# Substitutions in a minibinder against an Immunity protein 35 domain-containing protein

The target was an Immunity protein 35 domain-containing protein.

Target sequence: MSEGSPTPPATPEEALAIVRSHYAEPKLADGSPAPMHVEEFDIGYLVYPEYPDSLDDSGEPQPAPPGGATIIVSKDTGETVTVPNLPTETAIALYRQQRQSRA

Starting binder sequence: SRKERELLRALAKIMVEFLPSFERKGIEVEDIPQSWAIRGGKLYLEAKLGDKEVRVKASSPEELRKGIERIVRLL

The two are predicted to dock like this:
């Protein structure tokens, strides 16, 4: 079974390919593919879809409805984990804490 | 903007600081449905806790910390 074997990504494109092989493609409201972003950091790749913001009744920014997933792909193993749908720096910081506690 | 970047850095520090609080409640942060936006010097967070939504709007690290404390209390 080759799908489950770790294949560490060497590029953002490889990380995105890994995510696409394990997770359903996110869609915008009109059914078109959501743009995907990959951010590289020292031990992994952060992979997430971009959804347009909206305004609430007061004209203030309203976050997208709660939900969605951000994925980190490990540079060491190619394993994927889901992280909180929070700003990039926060998601990475939480991932690092989880890695440190595994010891 | 600088203010918005400061809020993002503060959120990262605050969430790490509060990890033990989530752990004591038996909650993994990635299991809380959440979303966010940042604009106009303010950070907006929305979290779904059971059948309720909690919204945080913060224009300073102090306001942000109080918002996260409120989420933890409601867990």
């Amino acid at each position: 079974m080759s799908e489950g074997s770790p294949t560490p990504p060497a590029t953002p494109e490889e990380a995105l390919a890994i995510v696409r092989s394990h997770y359903a493609e996110p869609k915008l409201a009109d059914g078109s593919p959501a743009p995907m972003h990959v951010e590289e950091f020292d031990i992994g790749y952060l992979v997430y879809p971009e959804y347009p913001d909206s305004l609430d009744d007061s004209g203030e920014p309203q976050p997208a409805p709660p939900g969605g997933a951000t994925i980190i792909v490990s540079k060491d193993t190619g394993e994927t984990v889901t992280v909180p749908n929070l700003p990039t720096e926060t998601a990475i910081a939480l991932y690092r804490q989880q890695r440190q506690s595994r010891a | 903007s600088r203010k918005e970047r400061e809020l993002l850095r503060a959120l990262a520090k605050i969430m790490v600081e509060f990890l033990p609080s989530f752990e004591r409640k038996g909650i993994e942060v990635e299991d809380i449905p959440q979303s966010w936006a940042i604009r106009g010097g303010k950070l907006y967070l929305e979290a779904k806790l059971g059948d309720k939504e909690v919204r945080v709007k913060a224009s300073s690290p102090e306001e942000l910390r109080k918002g996260i404390e409120r989420i933890v209390r409601l867990l």

Every structure and effect on binding described here was computed, so each is a plausible estimate rather than a measurement.

## Trial 1: P33E

The substitution P33E, in a binder loop, made predicted affinity fall sharply relative to the starting design, the first incumbent. Proline had rested against target P66, whereas the glutamate variant could not be placed reliably on the target. Proline both restricts the backbone and offers a nonpolar ring, and a flexible, charged side chain probably gave up both advantages.

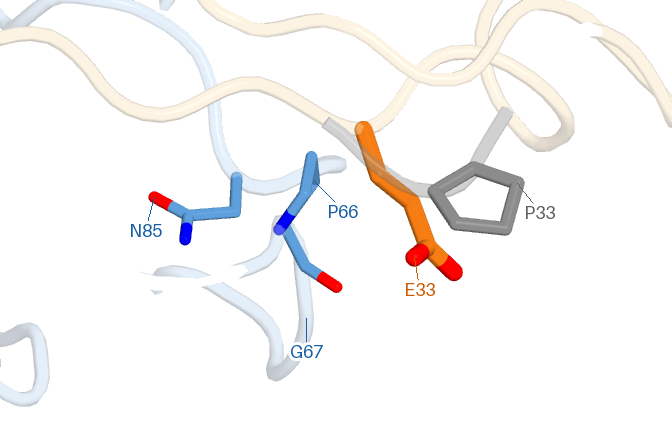
P33E near target P66, G67 and N85, with the old side chain in gray, the new one in orange and target residues in blue. In every panel, a dashed line is a polar contact in that particular model; the text counts only contacts that most of the models share.

## Trial 2: S35T

S35T, in the binder's first strand, left the modelled interaction about as strong as before and was not kept. Both serine and threonine hydrogen-bonded to the backbone of target A64. Threonine, larger by a methyl group, also lay against the target from P63 through P66, but the added contact brought no evident benefit.

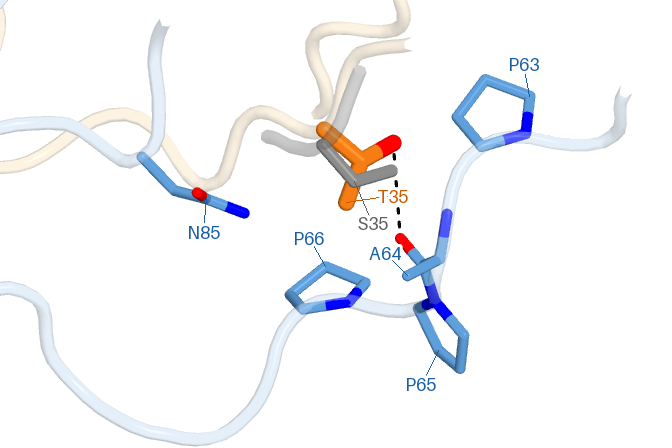
S35T beside target P63, A64, P65 and P66.

## Trial 3: Y44G

Y44G, in the binder's second strand, underperformed the incumbent in silico. Tyrosine had hydrogen-bonded to target E60 and leaned on target P61 and P63. Glycine made no lasting contact, and binder M15 also lost touch with target L86. Aromatic rings pair well with prolines, so losing that packing along with the hydrogen bond plausibly explains the decline.

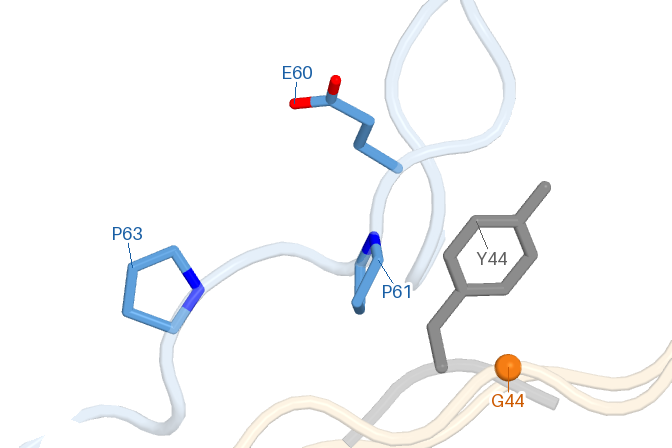
Y44G with target E60, P61 and P63.

## Trial 4: A12P

Placing proline in the binder's first helix, A12P, was computed to be unfavorable. The residue still sat against target E89 and T90, but its backbone hydrogen bond to T90 disappeared. Proline lacks the amide hydrogen that a regular helix needs, and it may have distorted the backbone where it met the target.

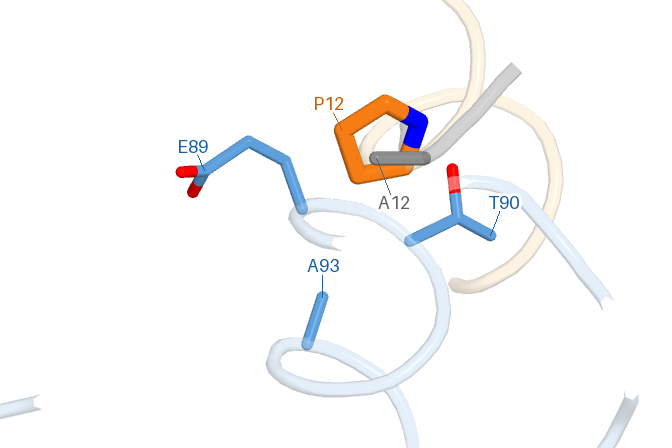
A12P next to target E89, T90 and A93.

## Trial 5: P33N and R39L

With P33N in the loop and R39L in the first strand, the binder's modelled interaction got much weaker. The original residues had touched target P66 and P61, respectively, and the variant had no dependable bound arrangement. Losing the proline fits the result of trial 1, but the two substitutions could not be judged separately.

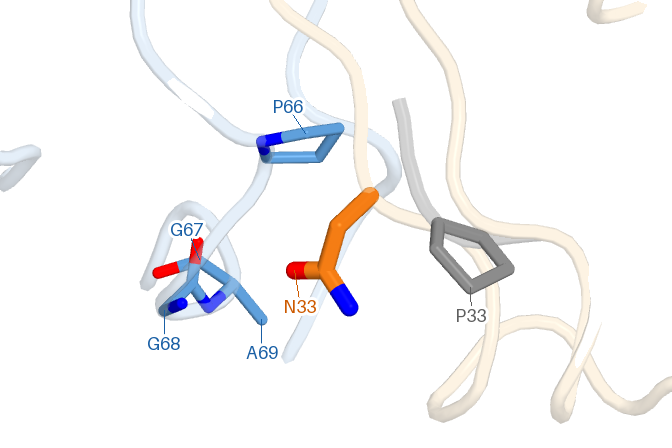
P33N near target P66, G67, G68 and A69.

## Trial 6: V72I

V72I made no appreciable difference to predicted affinity, and the starting design remained the incumbent. Neither valine nor isoleucine at this position in the binder's second helix made sustained contact with the target. A conservative exchange away from the interface presumably had little to alter.

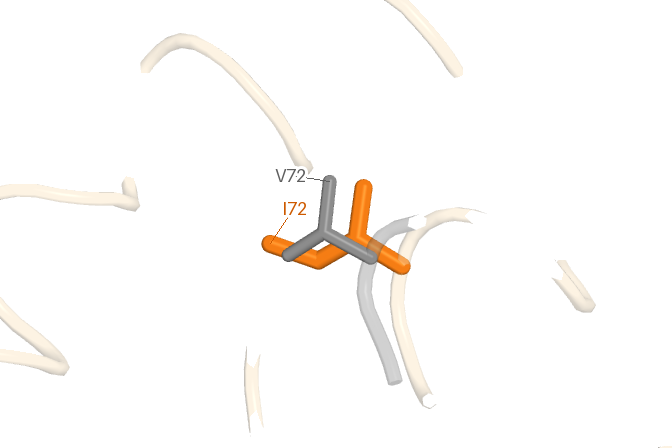
V72I, with no target residue close enough to be drawn.

## Trial 7: A37L

A37L, in the binder's first strand, outperformed the starting design in silico and became the incumbent. Alanine had reached only target P63, while leucine also met D53, P61 and Q62. Elsewhere, binder R39 gained a salt bridge with target D53, and binder E53 came against target P66. The longer side chain appears to have filled space along this proline-rich stretch, perhaps helping other residues settle there too.

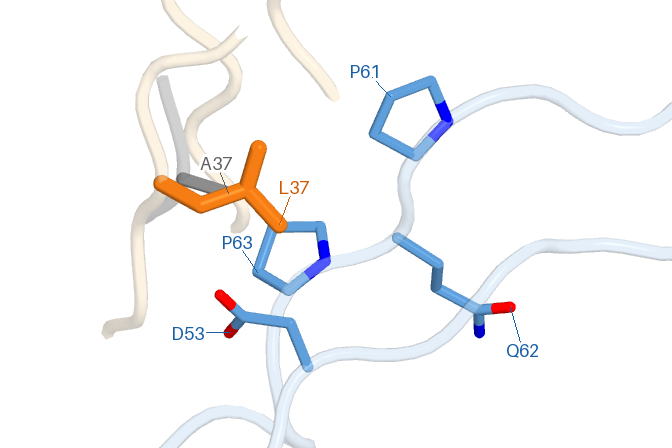
A37L among target D53, P61, Q62 and P63.

## Trial 8: E46D

Shortening an acidic side chain in the binder's second strand, E46D, was computed to be neutral and was not adopted. Glutamate had touched target P63. Aspartate touched both P63 and P66, and binder L45 picked up contact with target L86. As with S35T, extra contacts did not amount to higher predicted affinity.

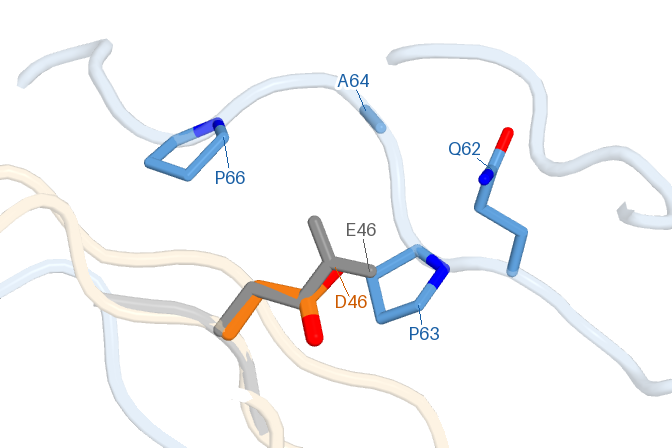
E46D with target Q62, P63, A64 and P66.

## Trial 9: R39W

R39W, in the binder's first strand, was expected to hurt binding severely. Tryptophan preserved the packing against target P61 but could not replace arginine's salt bridge with target D53. The incumbent's main-chain hydrogen bond between binder Q34 and target G67 vanished as well. The charge pair probably mattered, and the bulky ring may also have shifted the strand.

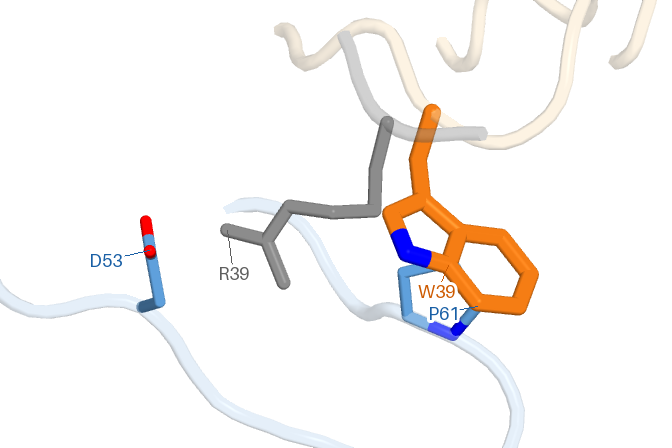
R39W beside target D53 and P61.

## Trial 10: E28Q

Predicted affinity held steady with E28Q, which was not carried forward. This binder loop position had no persistent target contact as either glutamate or glutamine, which suggests that its negative charge mattered little to the interface.

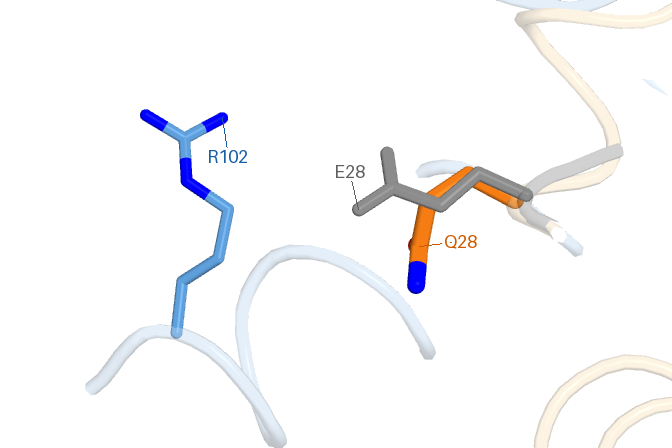
E28Q with target R102.

## Trial 11: P33E

P33E, now made in the binder carrying L37, was computed to be highly unfavorable. The proline that had met target P66 was gone, and again no trustworthy complex emerged. The broader packing at binder position 37 evidently could not compensate for this change in the loop.

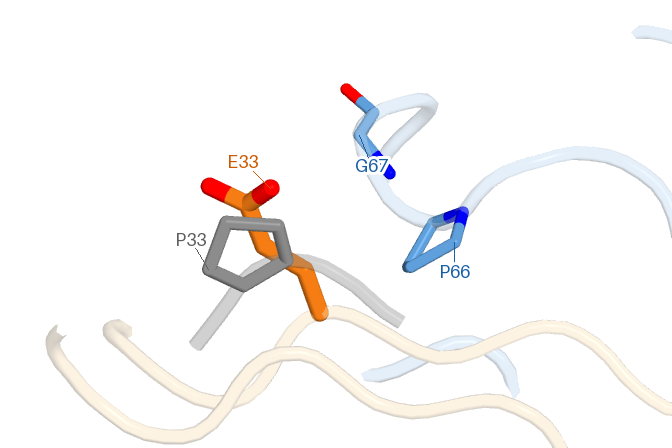
P33E near target P66 and G67.

## Trial 12: L11A and L45F

The pair L11A and L45F underperformed the incumbent by a wide margin in silico. Binder L11, in the first helix, had nestled against target P87 and T90, while binder L45, in the second strand, only grazed target L86. The variant's position on the target was uncertain. Alanine may have left a hydrophobic gap, or phenylalanine may have crowded its surroundings, but neither was tested alone.

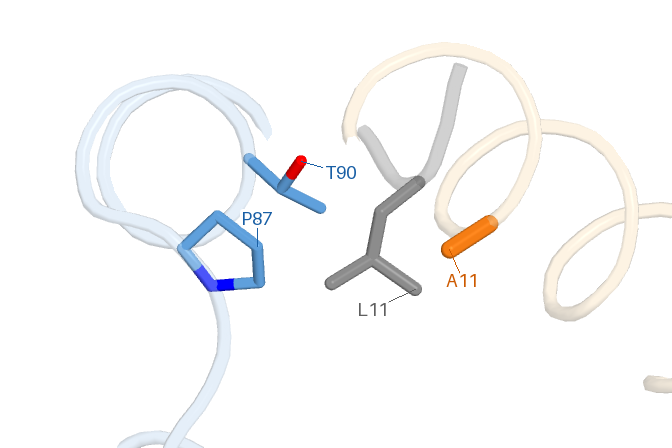
L11A next to target P87 and T90.

## Trial 13: L37T

L37T performed on a par with the incumbent in silico, so leucine stayed in the binder's first strand. Threonine gave up target P61 and Q62, kept contact with D53 and P63, and added a hydrogen bond to D53. That polar interaction may have offset the lost packing. Both leucine and threonine reached target D53, which the original alanine had not.

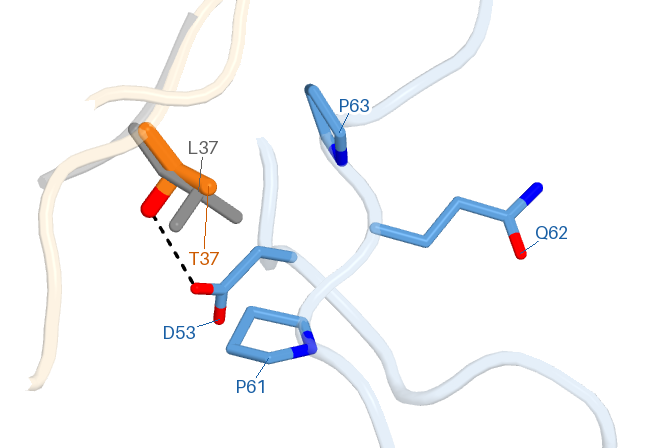
L37T among target D53, P61, Q62 and P63.

## Trial 14: R55L

R55L, in the binder's third strand, left predicted affinity essentially unchanged and was set aside. Arginine had no consistent target contact, whereas leucine reached target P63. Binder Y44 gained packing against target E60, but binder E46 lost its contact with P63. The substitution seems mostly to have redistributed contacts around a proline that was already covered.

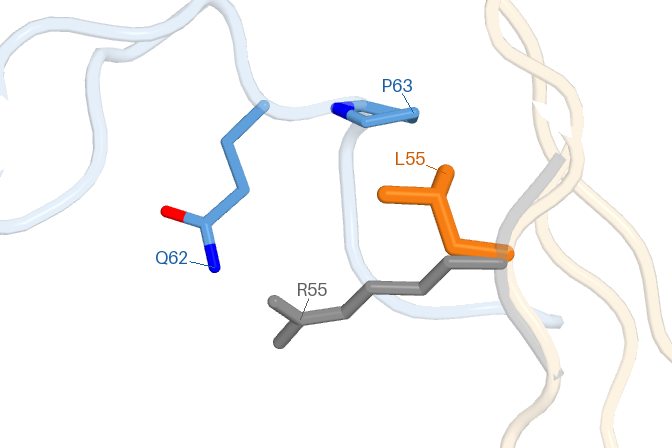
R55L near target Q62 and P63.

## Trial 15: W36I

The modelled interaction got far weaker with W36I, in the binder's first strand. Tryptophan had lain against target L86 and P87, and with isoleucine no binding mode could be assigned with confidence. Isoleucine is hydrophobic too, so the likely loss was the size and flat face of the ring.

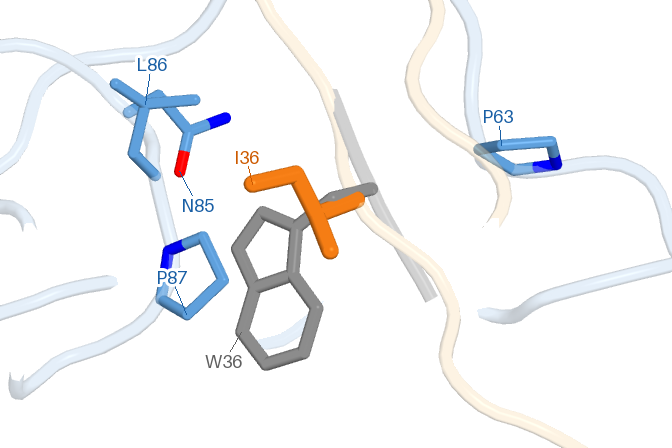
W36I laid onto the earlier design's pose, with target P63, N85, L86 and P87.

## Trial 16: L8W and S35R

Together, L8W and S35R were expected to hurt binding greatly. Binder L8, in the first helix, had touched target P87, and binder S35, in the first strand, had hydrogen-bonded to the backbone of target A64. The variant found no convincing placement. Both new side chains are much larger and could have crowded the interface, though either one might have been responsible.

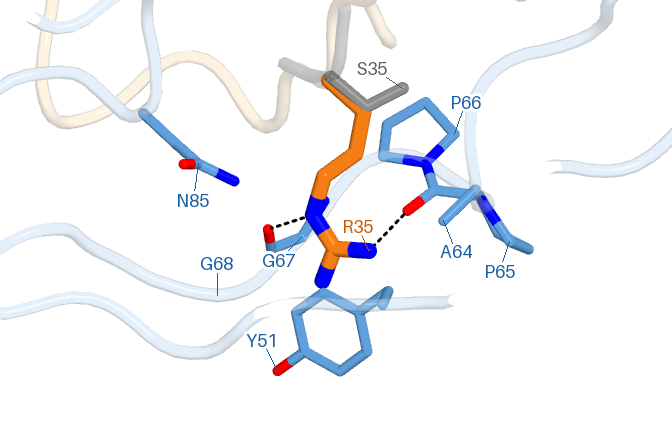
S35R with target Y51, A64 through G68, and N85.

## Trial 17: Q34F

Predicted affinity rose with Q34F, in the binder's first strand, and it joined A37L in the incumbent. The residue's backbone hydrogen bonds to target G67 and N85 persisted, as did its contact with target L86. Phenylalanine additionally reached target P84. A nonpolar ring probably suited this proline and leucine surface better than glutamine's amide, while leaving the main-chain pairing intact.

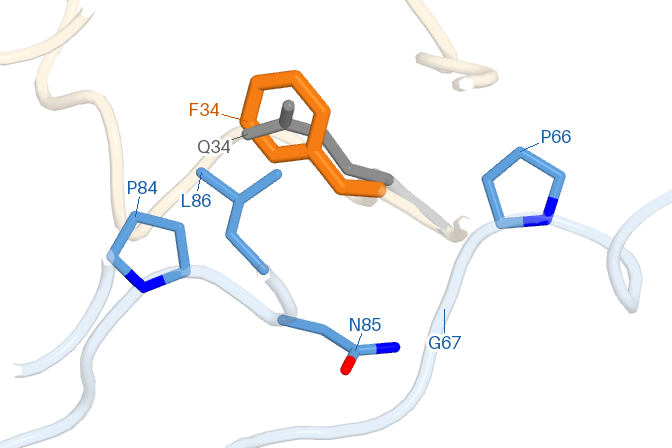
Q34F beside target G67, P84, N85 and L86.

## Trial 18: L19R and E46V

L19R and E46V were jointly computed to be favorable, and both entered the incumbent. In the binder's first helix, leucine had rested on target L94 and Q97. Arginine stayed against Q97 and hydrogen-bonded to it and to the backbone of L94. In the second strand, valine touched target P63 and P66, as glutamate had in the preceding incumbent.

Elsewhere, binder V16 gained a backbone hydrogen bond to target Q97, binder V29 reached target L94, and binder E30 lost contact with target V83. Arginine's hydrogen-bond donors may have suited the target helix, and valine may have been a better nonpolar partner for the prolines. Neither substitution was isolated, so the credit belongs to the pair.

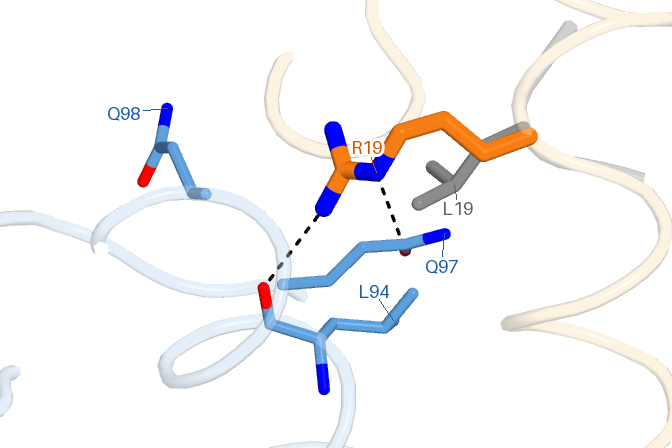
L19R with target L94, Q97 and Q98.

## Trial 19: W36Y

W36Y had little effect on the strength of the modelled interaction, and the incumbent kept its tryptophan. Tyrosine in this first-strand position covered the same target residues, N85, L86 and P87. Set beside W36I, the result suggests that the site needed a broad aromatic face, which either ring could supply.

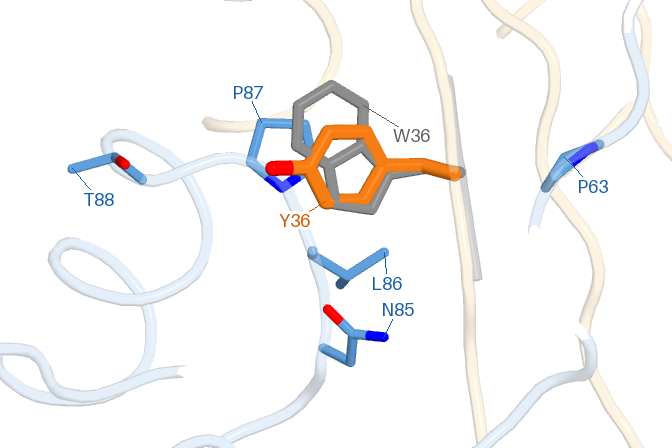
W36Y next to target N85, L86, P87 and T88.

## The final design

The best design overall came from trial 18 and carried L19R, Q34F, A37L and E46V. It far outperformed the starting design in silico, and its interface was predicted with confidence.

Final binder sequence: SRKERELLRALAKIMVEFRPSFERKGIEVEDIPFSWLIRGGKLYLVAKLGDKEVRVKASSPEELRKGIERIVRLL

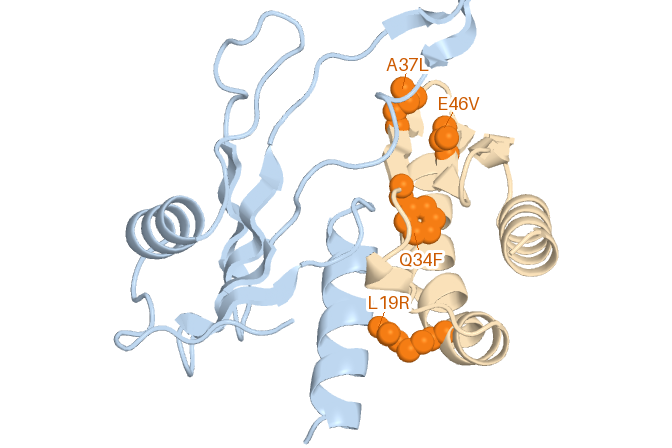
The whole final complex, with the target in pale blue, the binder in pale orange and the side chains that differ from the start as orange spheres.

## What this target wants from a binder

The predictions favored a binder whose first strand, with the loop leading into it, engaged both the target's P61 to G67 stretch and its P84 to P87 loop. On the binder, they favored proline at 33, phenylalanine at 34 with its backbone hydrogen bonds intact, a small hydroxyl-bearing residue at 35, and tryptophan or tyrosine at 36. Position 37 did better with leucine than with alanine, and threonine served about as well as leucine.

The target's nearby acidic residues were best met by polar partners: binder R39 for target D53, and binder Y44 for target E60. Binder K57 also formed a salt bridge with E60, though it was never varied. The binder's first helix laid nonpolar L8, L11, A12, M15 and V16 along the target from L86 to Q97. Arginine at binder position 19 and valine at 46 were favored as a pair.

The predictions argued against glutamate at binder position 33, proline at 12, isoleucine in place of the ring at 36, tryptophan in place of the charge at 39, and glycine at 44. P33N with R39L, L11A with L45F, and L8W with S35R were disfavored as combinations. Conservative changes away from the interface made no clear difference, and neither did extra contact with target P63 from binder positions 35 or 55.